User: How does a nanobody grip a mostly helical surface where leucines, valines and alanines lie among a few charged and amide side chains? The target is a co-chaperone DjlA N-terminal domain-containing protein from Bacteroidales.

Target sequence: MDFLEQFVTLTVATVKADREMSQKEIDTIVLLAEGLKLDTETVAKAIKTKMYQHDSAEAIARSVAAENKLVIMQACILVALADNKLKMQEVEFLNKINAALGLPQAAFVLAIASVCQNNPQIEIEGNVTNSDKKD

Starting nanobody: QVQLQESGGGLVQPGGSLRLSCAASGTSSLSVFVGWYRQAPGKERELVASILLLGLKNYAESVEGRFTISRDNVKNTLYLQMNSLKPEDTAMYYCRDFFSGSWGQGTQVTVSS

Co-folded model of the target and the binder:
């Protein structure tokens, strides 16, 4: 399985994880693919195929070459955040993928924190109100 | 919304060097995934280089070894160091945010004798 297929499989699996799939998440996969020098027509066709396949995302993540692990993890995080929300189903899935990639849990936490710091409009499920400050 | 502003373009002789900069204006930070495109007269925009916040850089085959993409997260600025410039590098250069899809306005690079 080449990098394009790994990228599409794992980012599509991220879209599937929250069961509230959005076109914005899918559009983000294509935009990231363009920035990664992937052929965007090939990626778009692969998205359609992978949407209806049941691949083992963990097994595919374990096969990712060392130089591509951080790319894959960041891509999945950005896809999950495409609608400016990070849901618990997505957090659980992303943590599982980070572990299957063989990345430390600190790497996962840092990657999410970096994306949120650079994108303050993003809401994380469970960080909901200023009322948390009243205690 | 990220607003991007390029600078550092100009006229240079073949074999010369330029350093392009892209700053995020009106916002607090440069995006996690950013890059440079170029558009020569009569051609489509093409990806020149891209960089992720955590590590990976990609280059078009035509510029690999001559151009270096980098980012300064303290200055919130993206750079493109262009060395050994050739006439075929003449183009309008744009920075892009691959998360929002936003484009800069462009800076002209002209390589001629």
């Amino acid at each position: 399985m080449d990098f394009l297929e790994q990228f599409v499989t794992l980012t599509v699996a991220t879209v599937k994880a929250d069961r509230e799939m959005s076109q914005k998440e899918i559009d983000t996969i294509v935009l990231l693919a363009e920035g990664l020098k992937l052929d965007t027509e090939t990626v778009a066709k692969a998205i359609k195929t992978k949407m209806y396949q049941h691949d083992s995302a963990e097994a595919i993540a374990r096969s990712v070459a060392a130089e591509n692990k951080l790319v894959i993890m960041q891509a999945c995080i950005l896809v999950a955040l495409a609608d400016n929300k990070l849901k618990m189903q997505e957090v659980e899935f992303l943590n599982k993928i980070n572990a299957a990639l063989g990345l430390p849990q600190a790497a996962f936490v840092l990657a999410i924190a970096s994306v949120c710091q650079n994108n303050p409009q993003i809401e994380i499920e469970g960080n909901v109100t200023n009322s948390d400050k009243k205690d | 919304q990220v607003q991007l502003q390029e600078s550092g373009g100009g006229l240079v002789q073949p074999g010369g060097s330029l350093r392009l900069s892209c700053a995020a204006s009106g916002t607090s930070s440069l995006s996690v995934f950013v890059g440079w495109y170029r558009q020569a007269p009569g051609k489509e925009r093409e990806l020149v280089a891209s960089i992720l916040l955590l590590g990976l850089k990609n280059y078009a085959e035509s510029v690999e070894g001559r151009f270096t993409i980098s980012r300064d997260n303290v200055k919130n600025t993206l750079y493109l160091q262009m060395n050994s410039l050739k006439p075929e590098d003449t183009a309008m250069y744009y920075c892009r945010d691959f998360f929002s899809g936003s484009w800069g306005q462009g800076t002209q690079v002209t390589v001629s004798s």

Expert: It has to cover nonpolar surface while giving the polar groups partners. Nothing here is measured in a lab: the structures are predicted, and each effect is judged by how a model rates the interface.

Numbering runs sequentially along each chain, without an antibody scheme. Every mutation is in the binder, and each candidate is compared with the reference, the best design so far.

User: What does asparagine 58 to serine do in CDR2?

Expert: Computed binding goes down sharply. Asn58 rests against the target's Lys37, and serine may be too short to do so, but the candidate has no reliable pose in which to check.

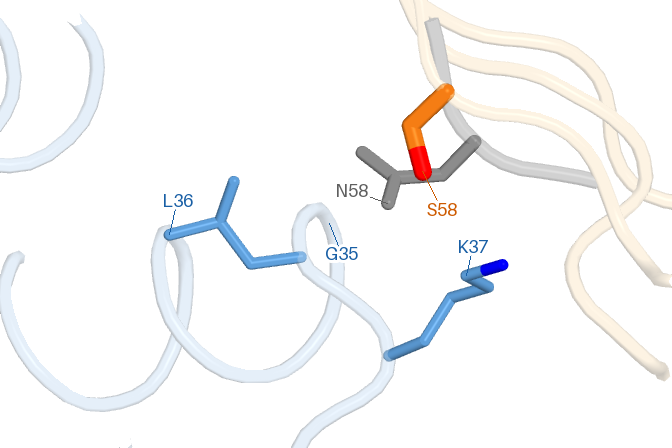
Asparagine 58 to serine, with the old side chain gray, the new one orange, and target Gly35, Leu36 and Lys37 blue. In every panel, a dashed line is a polar contact in that particular model; the description keeps to bonds found in a majority of the models.

User: And leucine 52 to asparagine, in the same loop?

Expert: It is predicted to be strongly deleterious. Leu52 lies against the target's Val71 and Gln74, while the mutant cannot be placed with confidence. A polar amide is probably a poor cover for that valine.

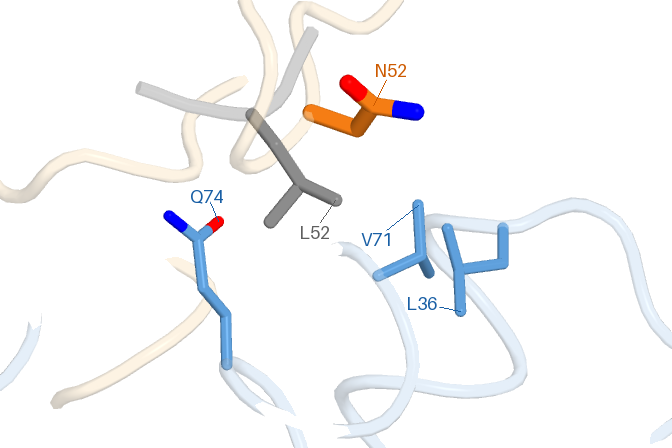
Leucine 52 to asparagine, with target Leu36, Val71 and Gln74.

User: What about asparagine 58 to tyrosine?

Expert: The modelled interaction gets much weaker. No dependable pose shows what becomes of the contact with target Lys37. Since both a smaller and a larger residue fare badly, asparagine's particular size and shape may matter.

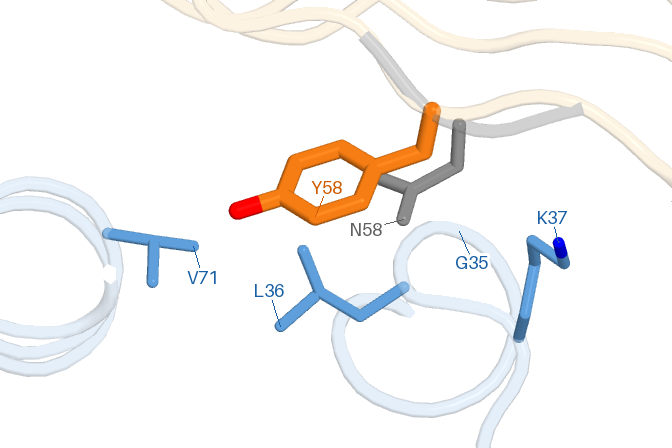
Asparagine 58 to tyrosine, with target Gly35, Leu36, Lys37 and Val71.

User: How does leucine 52 to phenylalanine fare?

Expert: Computed binding goes up, and this candidate becomes the reference. The ring keeps the contacts with target Val71 and Gln74 and also reaches Leu36, plausibly filling nonpolar space that leucine leaves open. Elsewhere, binder Ser29 gains a backbone hydrogen bond to target Asn118, while binder Val32 and Phe99 pick up target Gln74 and Val115, respectively.

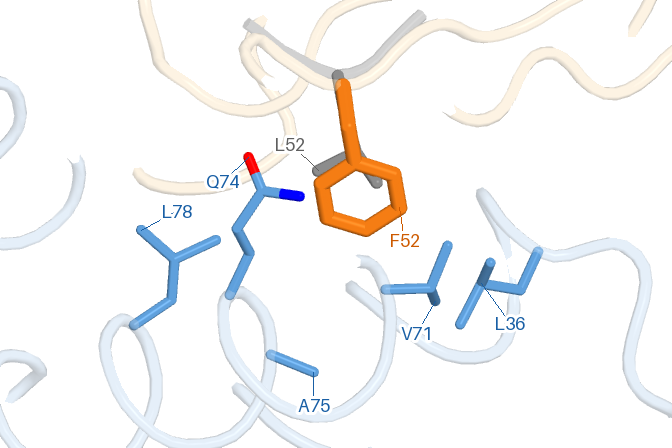
Leucine 52 to phenylalanine, with target Leu36, Val71, Gln74, Ala75 and Leu78.

User: What happens with leucine 30 to phenylalanine in CDR1?

Expert: Predicted binding falls steeply. Either residue hydrogen-bonds through its backbone to the target's Asn118, so the contacts do not explain the drop.

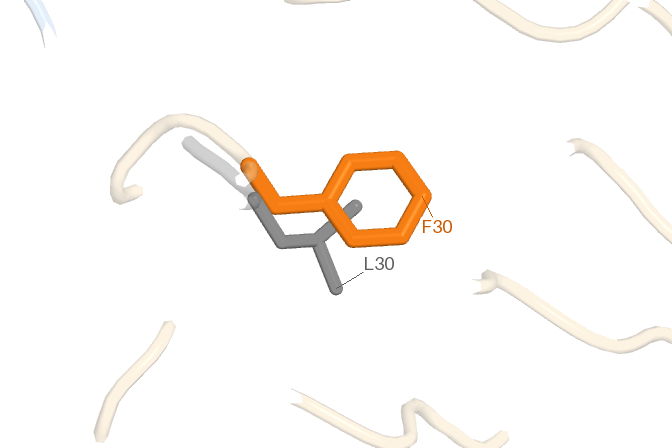
Leucine 30 to phenylalanine, with no target residue near enough to draw.

User: And tyrosine 59 to glutamine in CDR2?

Expert: This is predicted to be beneficial, and Gln59 joins Phe52 in the reference. The backbone hydrogen bond to target Lys37 is there before and after, leaving the gain unexplained.

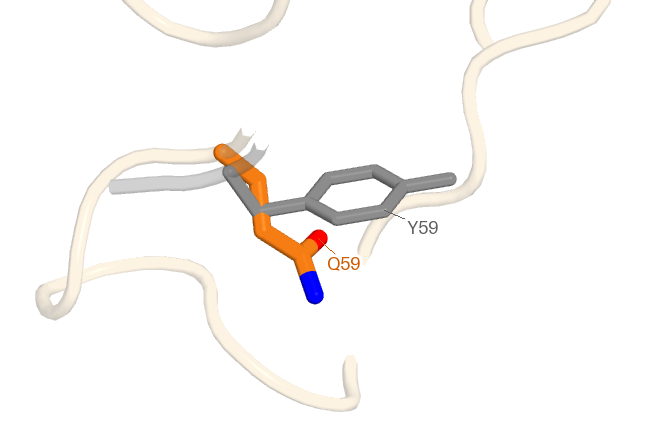
Tyrosine 59 to glutamine, with no target residue within drawing range.

User: What does phenylalanine 33 to glutamine do in CDR1?

Expert: It makes the modelled interaction far weaker. Phe33 covers the target's Leu32, Gly35 and Leu36, whereas glutamine keeps only Leu32. A new backbone hydrogen bond from binder Leu53 to target Gln74 apparently cannot make up for the lost nonpolar cover.

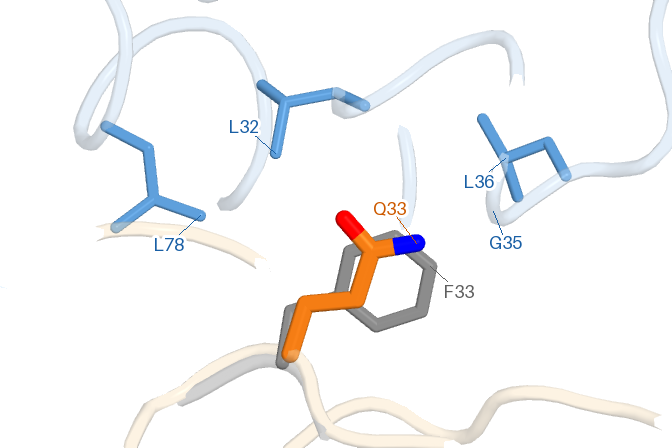
Phenylalanine 33 to glutamine, with target Leu32, Gly35, Leu36 and Leu78.

User: Next door, what about valine 32 to phenylalanine?

Expert: Computed binding goes down a long way. The ring retains valine's contacts with target Gln74, Leu78 and Val115 and adds Ala111, and binder Leu56 now meets target Leu70. However, binder Ser29 loses its backbone hydrogen bond to target Asn118, and binder Leu54 comes off target Leu70 and Ala107. The extra bulk seems to unseat other parts of the interface.

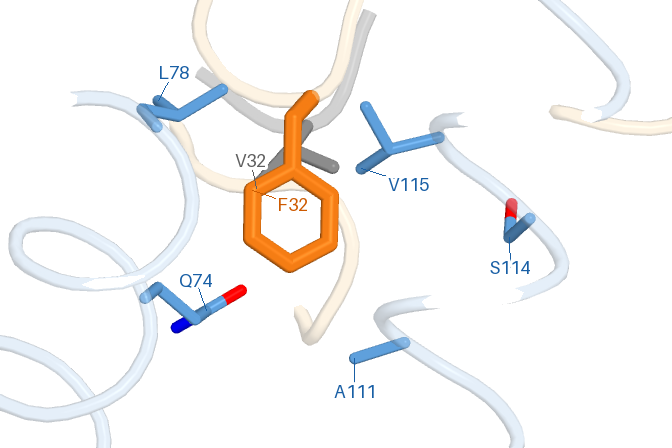
Valine 32 to phenylalanine, with target Gln74, Leu78, Ala111, Ser114 and Val115.

User: In CDR3, how does phenylalanine 98 to glutamate fare?

Expert: The mutation is predicted to be highly deleterious. Phe98 sits on the target's Leu31 and Gly35. The candidate's pose is uncertain, but a carboxylate would probably give up its surrounding water there for little in return.

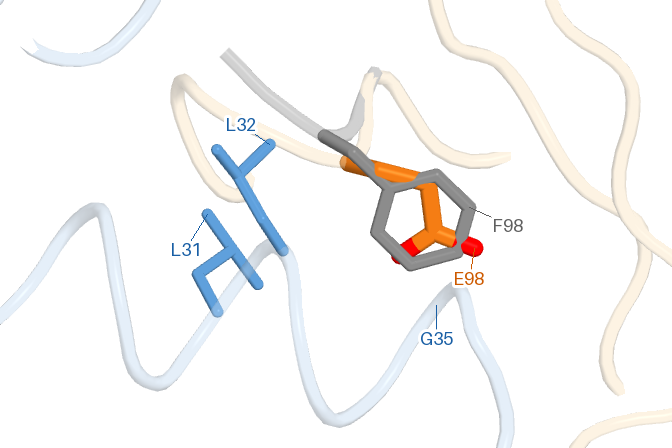
Phenylalanine 98 to glutamate, laid onto the earlier design's pose, with target Leu31, Leu32 and Gly35.

User: And leucine 53 to glycine in CDR2?

Expert: The modelled interaction weakens greatly. Leu53 only grazes the target's Gln74, Leu110, Ala111 and Ser114, and the mutant has no trustworthy pose, so contacts say little. Glycine may leave this part of the loop too flexible.

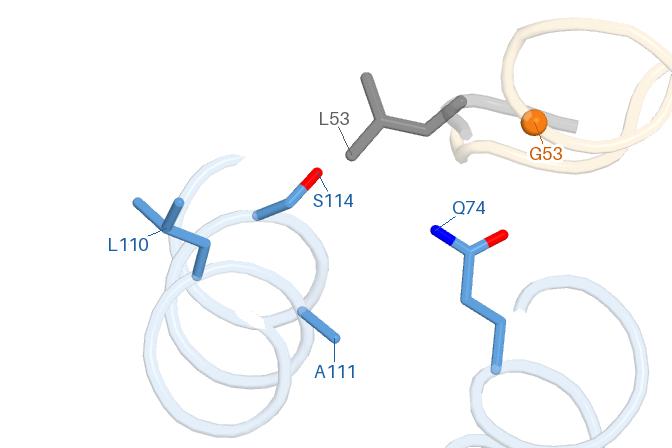
Leucine 53 to glycine, with target Gln74, Leu110, Ala111 and Ser114.

User: What about phenylalanine 98 to isoleucine?

Expert: Computed binding drops heavily. The complex is too uncertain to show what replaces the ring's contacts with target Leu31 and Gly35. Being nonpolar seems insufficient here, perhaps because a branched side chain cannot lie flat over glycine as a ring can.

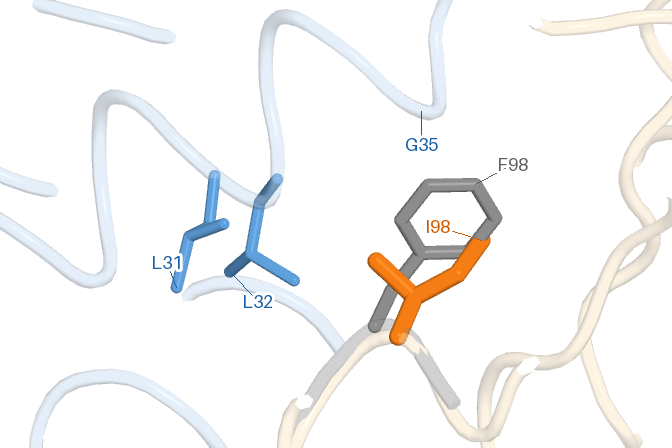
Phenylalanine 98 to isoleucine, with target Leu31, Leu32 and Gly35.

User: What does leucine 56 to glycine do in CDR2?

Expert: The modelled interaction gets stronger, so Gly56 is carried into the reference. Leucine's contact with target Val71 dwindles to a faint touch and binder Leu54 leaves target Leu70, but binder Leu53 gains a backbone hydrogen bond to target Gln74. Glycine may let the loop settle into a better position.

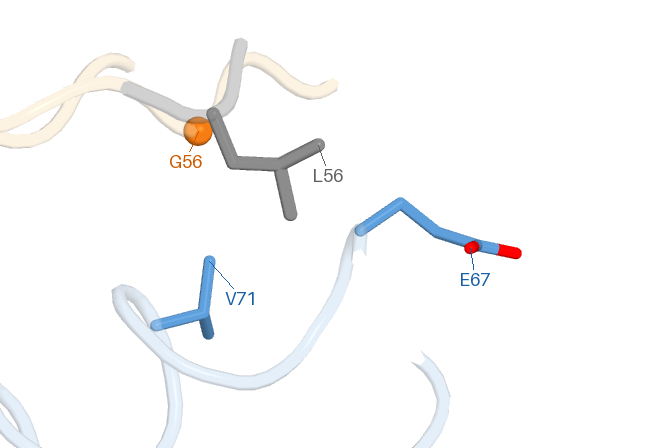
Leucine 56 to glycine, with target Glu67 and Val71.

User: And glycine 101 to isoleucine in CDR3?

Expert: Computed binding goes down. Both residues merely brush the target's Leu31, so the added side chain gains no real packing, and the contacts offer no cause for the loss.

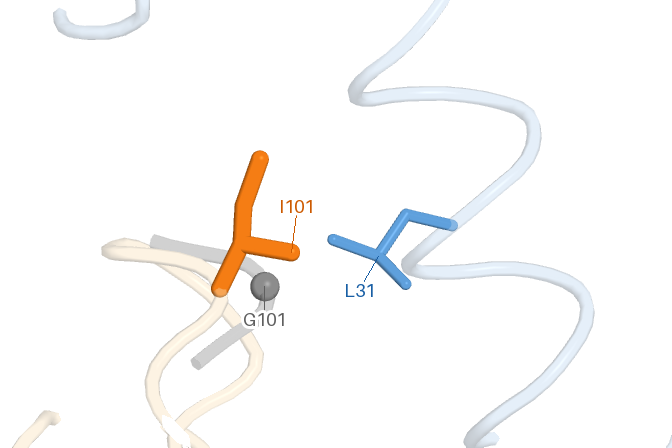
Glycine 101 to isoleucine, with target Leu31.

User: How does phenylalanine 33 to methionine fare?

Expert: It is predicted to be neutral, and the reference keeps Phe33. Methionine covers the same target residues, Leu32, Gly35 and Leu36. Set beside the glutamine result, this suggests that the position needs nonpolar bulk, aromatic or otherwise.

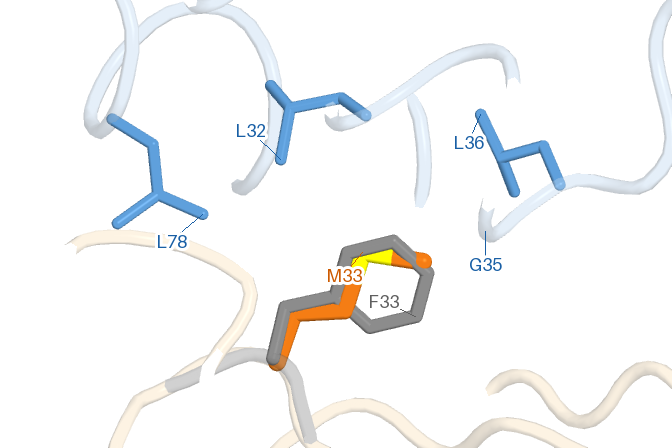
Phenylalanine 33 to methionine, with target Leu32, Gly35, Leu36 and Leu78.

User: What happens with phenylalanine 52 to glutamine?

Expert: The modelled interaction gets weaker. Glutamine still meets target Val71 and Gln74 but loses Leu36, although binder Gly55 gains a backbone hydrogen bond to target Gln74. With both amides unfavorable and phenylalanine ahead of leucine, a large nonpolar side chain appears to fit best.

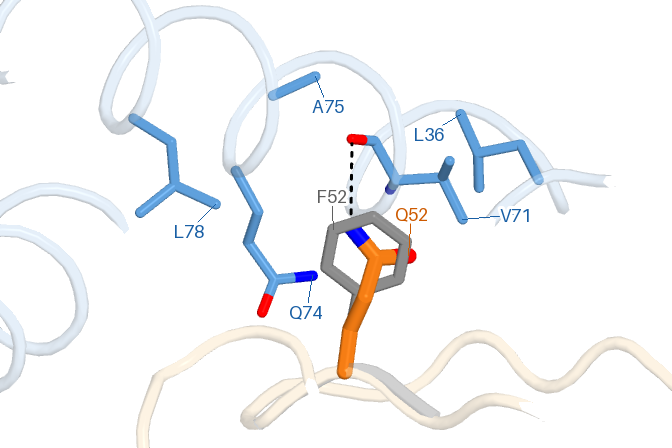
Phenylalanine 52 to glutamine, with target Leu36, Val71, Gln74, Ala75 and Leu78.

User: And serine 29 to threonine in CDR1?

Expert: Computed binding is essentially unchanged, so Ser29 stays. Threonine preserves the backbone and side-chain hydrogen bonds to target Asn118, and its added contact with target Gln117 brings no evident benefit. The hydroxyl common to both residues may be what counts.

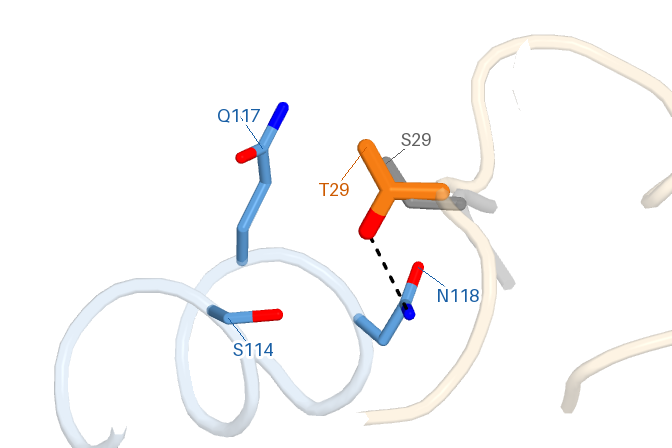
Serine 29 to threonine, with target Ser114, Gln117 and Asn118.

User: What about leucine 53 to histidine?

Expert: It is predicted to be deleterious. Histidine keeps the backbone hydrogen bond to target Gln74 and adds contact with target Ser114. Binder Gly55 also bonds to that glutamine through its backbone, and binder Leu54 trades target Ala107 for Ala111. Meanwhile, binder Ser29 loses its backbone bond to target Asn118, and binder Tyr37 its packing against target Glu34. As glycine is also unfavorable, leucine may help set the loop's shape.

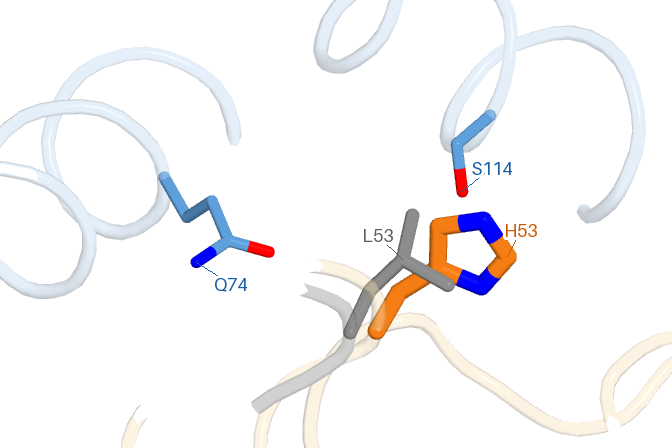
Leucine 53 to histidine, with target Gln74 and Ser114.

User: What does phenylalanine 98 to glycine do?

Expert: Computed binding goes down. The ring's cover of target Leu31 and Gly35 gives way to glancing contact with Leu31 and Leu32. Glutamate and isoleucine cost more, though against an earlier reference, so an ill-fitting side chain may be worse here than none.

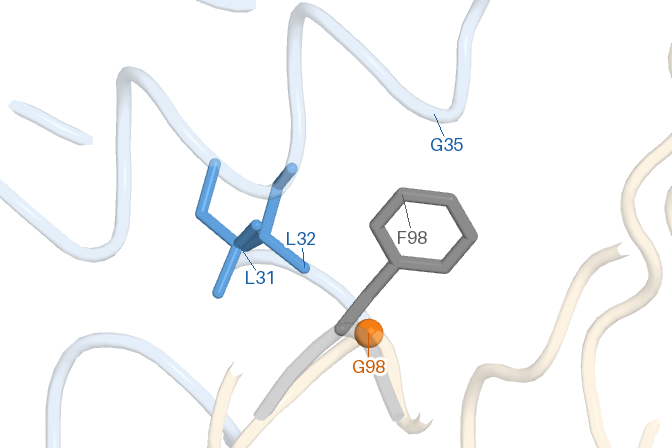
Phenylalanine 98 to glycine, with target Leu31, Leu32 and Gly35.

User: Which design comes out best overall?

Expert: It is the one combining leucine 52 to phenylalanine, tyrosine 59 to glutamine and leucine 56 to glycine. Its modelled interaction is far stronger than the starting nanobody's, and its interface is predicted with confidence.

Final sequence: QVQLQESGGGLVQPGGSLRLSCAASGTSSLSVFVGWYRQAPGKERELVASIFLLGGKNQAESVEGRFTISRDNVKNTLYLQMNSLKPEDTAMYYCRDFFSGSWGQGTQVTVSS

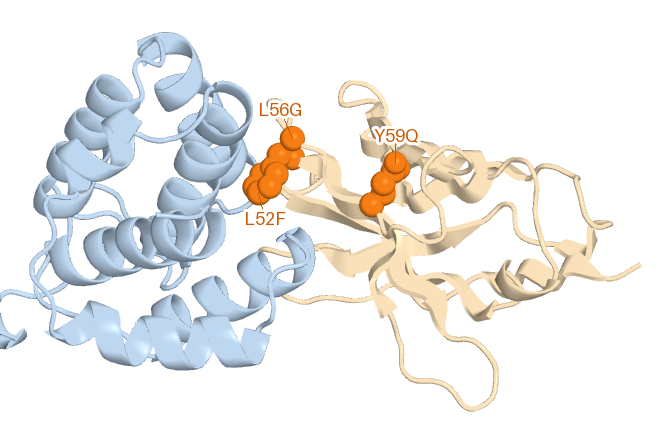
The whole final complex, with the target pale blue, the binder pale orange, and the side chains that differ from the start as orange spheres.

User: So what does this target want from a binder?

Expert: The predictions favor well-fitted nonpolar side chains over the helices. On the binder, that means phenylalanine at 52 against target Leu36, Val71 and Gln74, phenylalanine at 98 over target Leu31 and Gly35, and phenylalanine or methionine at 33 over target Leu32, Gly35 and Leu36. The binder's compact Val32 and its untested Phe99 cover target Leu78 and Val115.

Polar contacts complete the modelled interface. Serine or threonine at binder position 29 pairs with target Asn118, and the CDR2 backbone bonds to target Gln74 and Lys37, with Leu53, Gly56, Asn58 and Gln59 the favored residues in that loop. Binder Tyr37 hydrogen-bonds to target Glu34 and binder Arg96 forms a salt bridge with it, though no candidate tests either.

The predictions argue against amides at binder positions 33 and 52, added bulk at 30, 32 and 101, and the replacements tried for Leu53, Asn58 and Phe98. A new contact is a poor guide by itself, because it can arrive with losses elsewhere in the interface.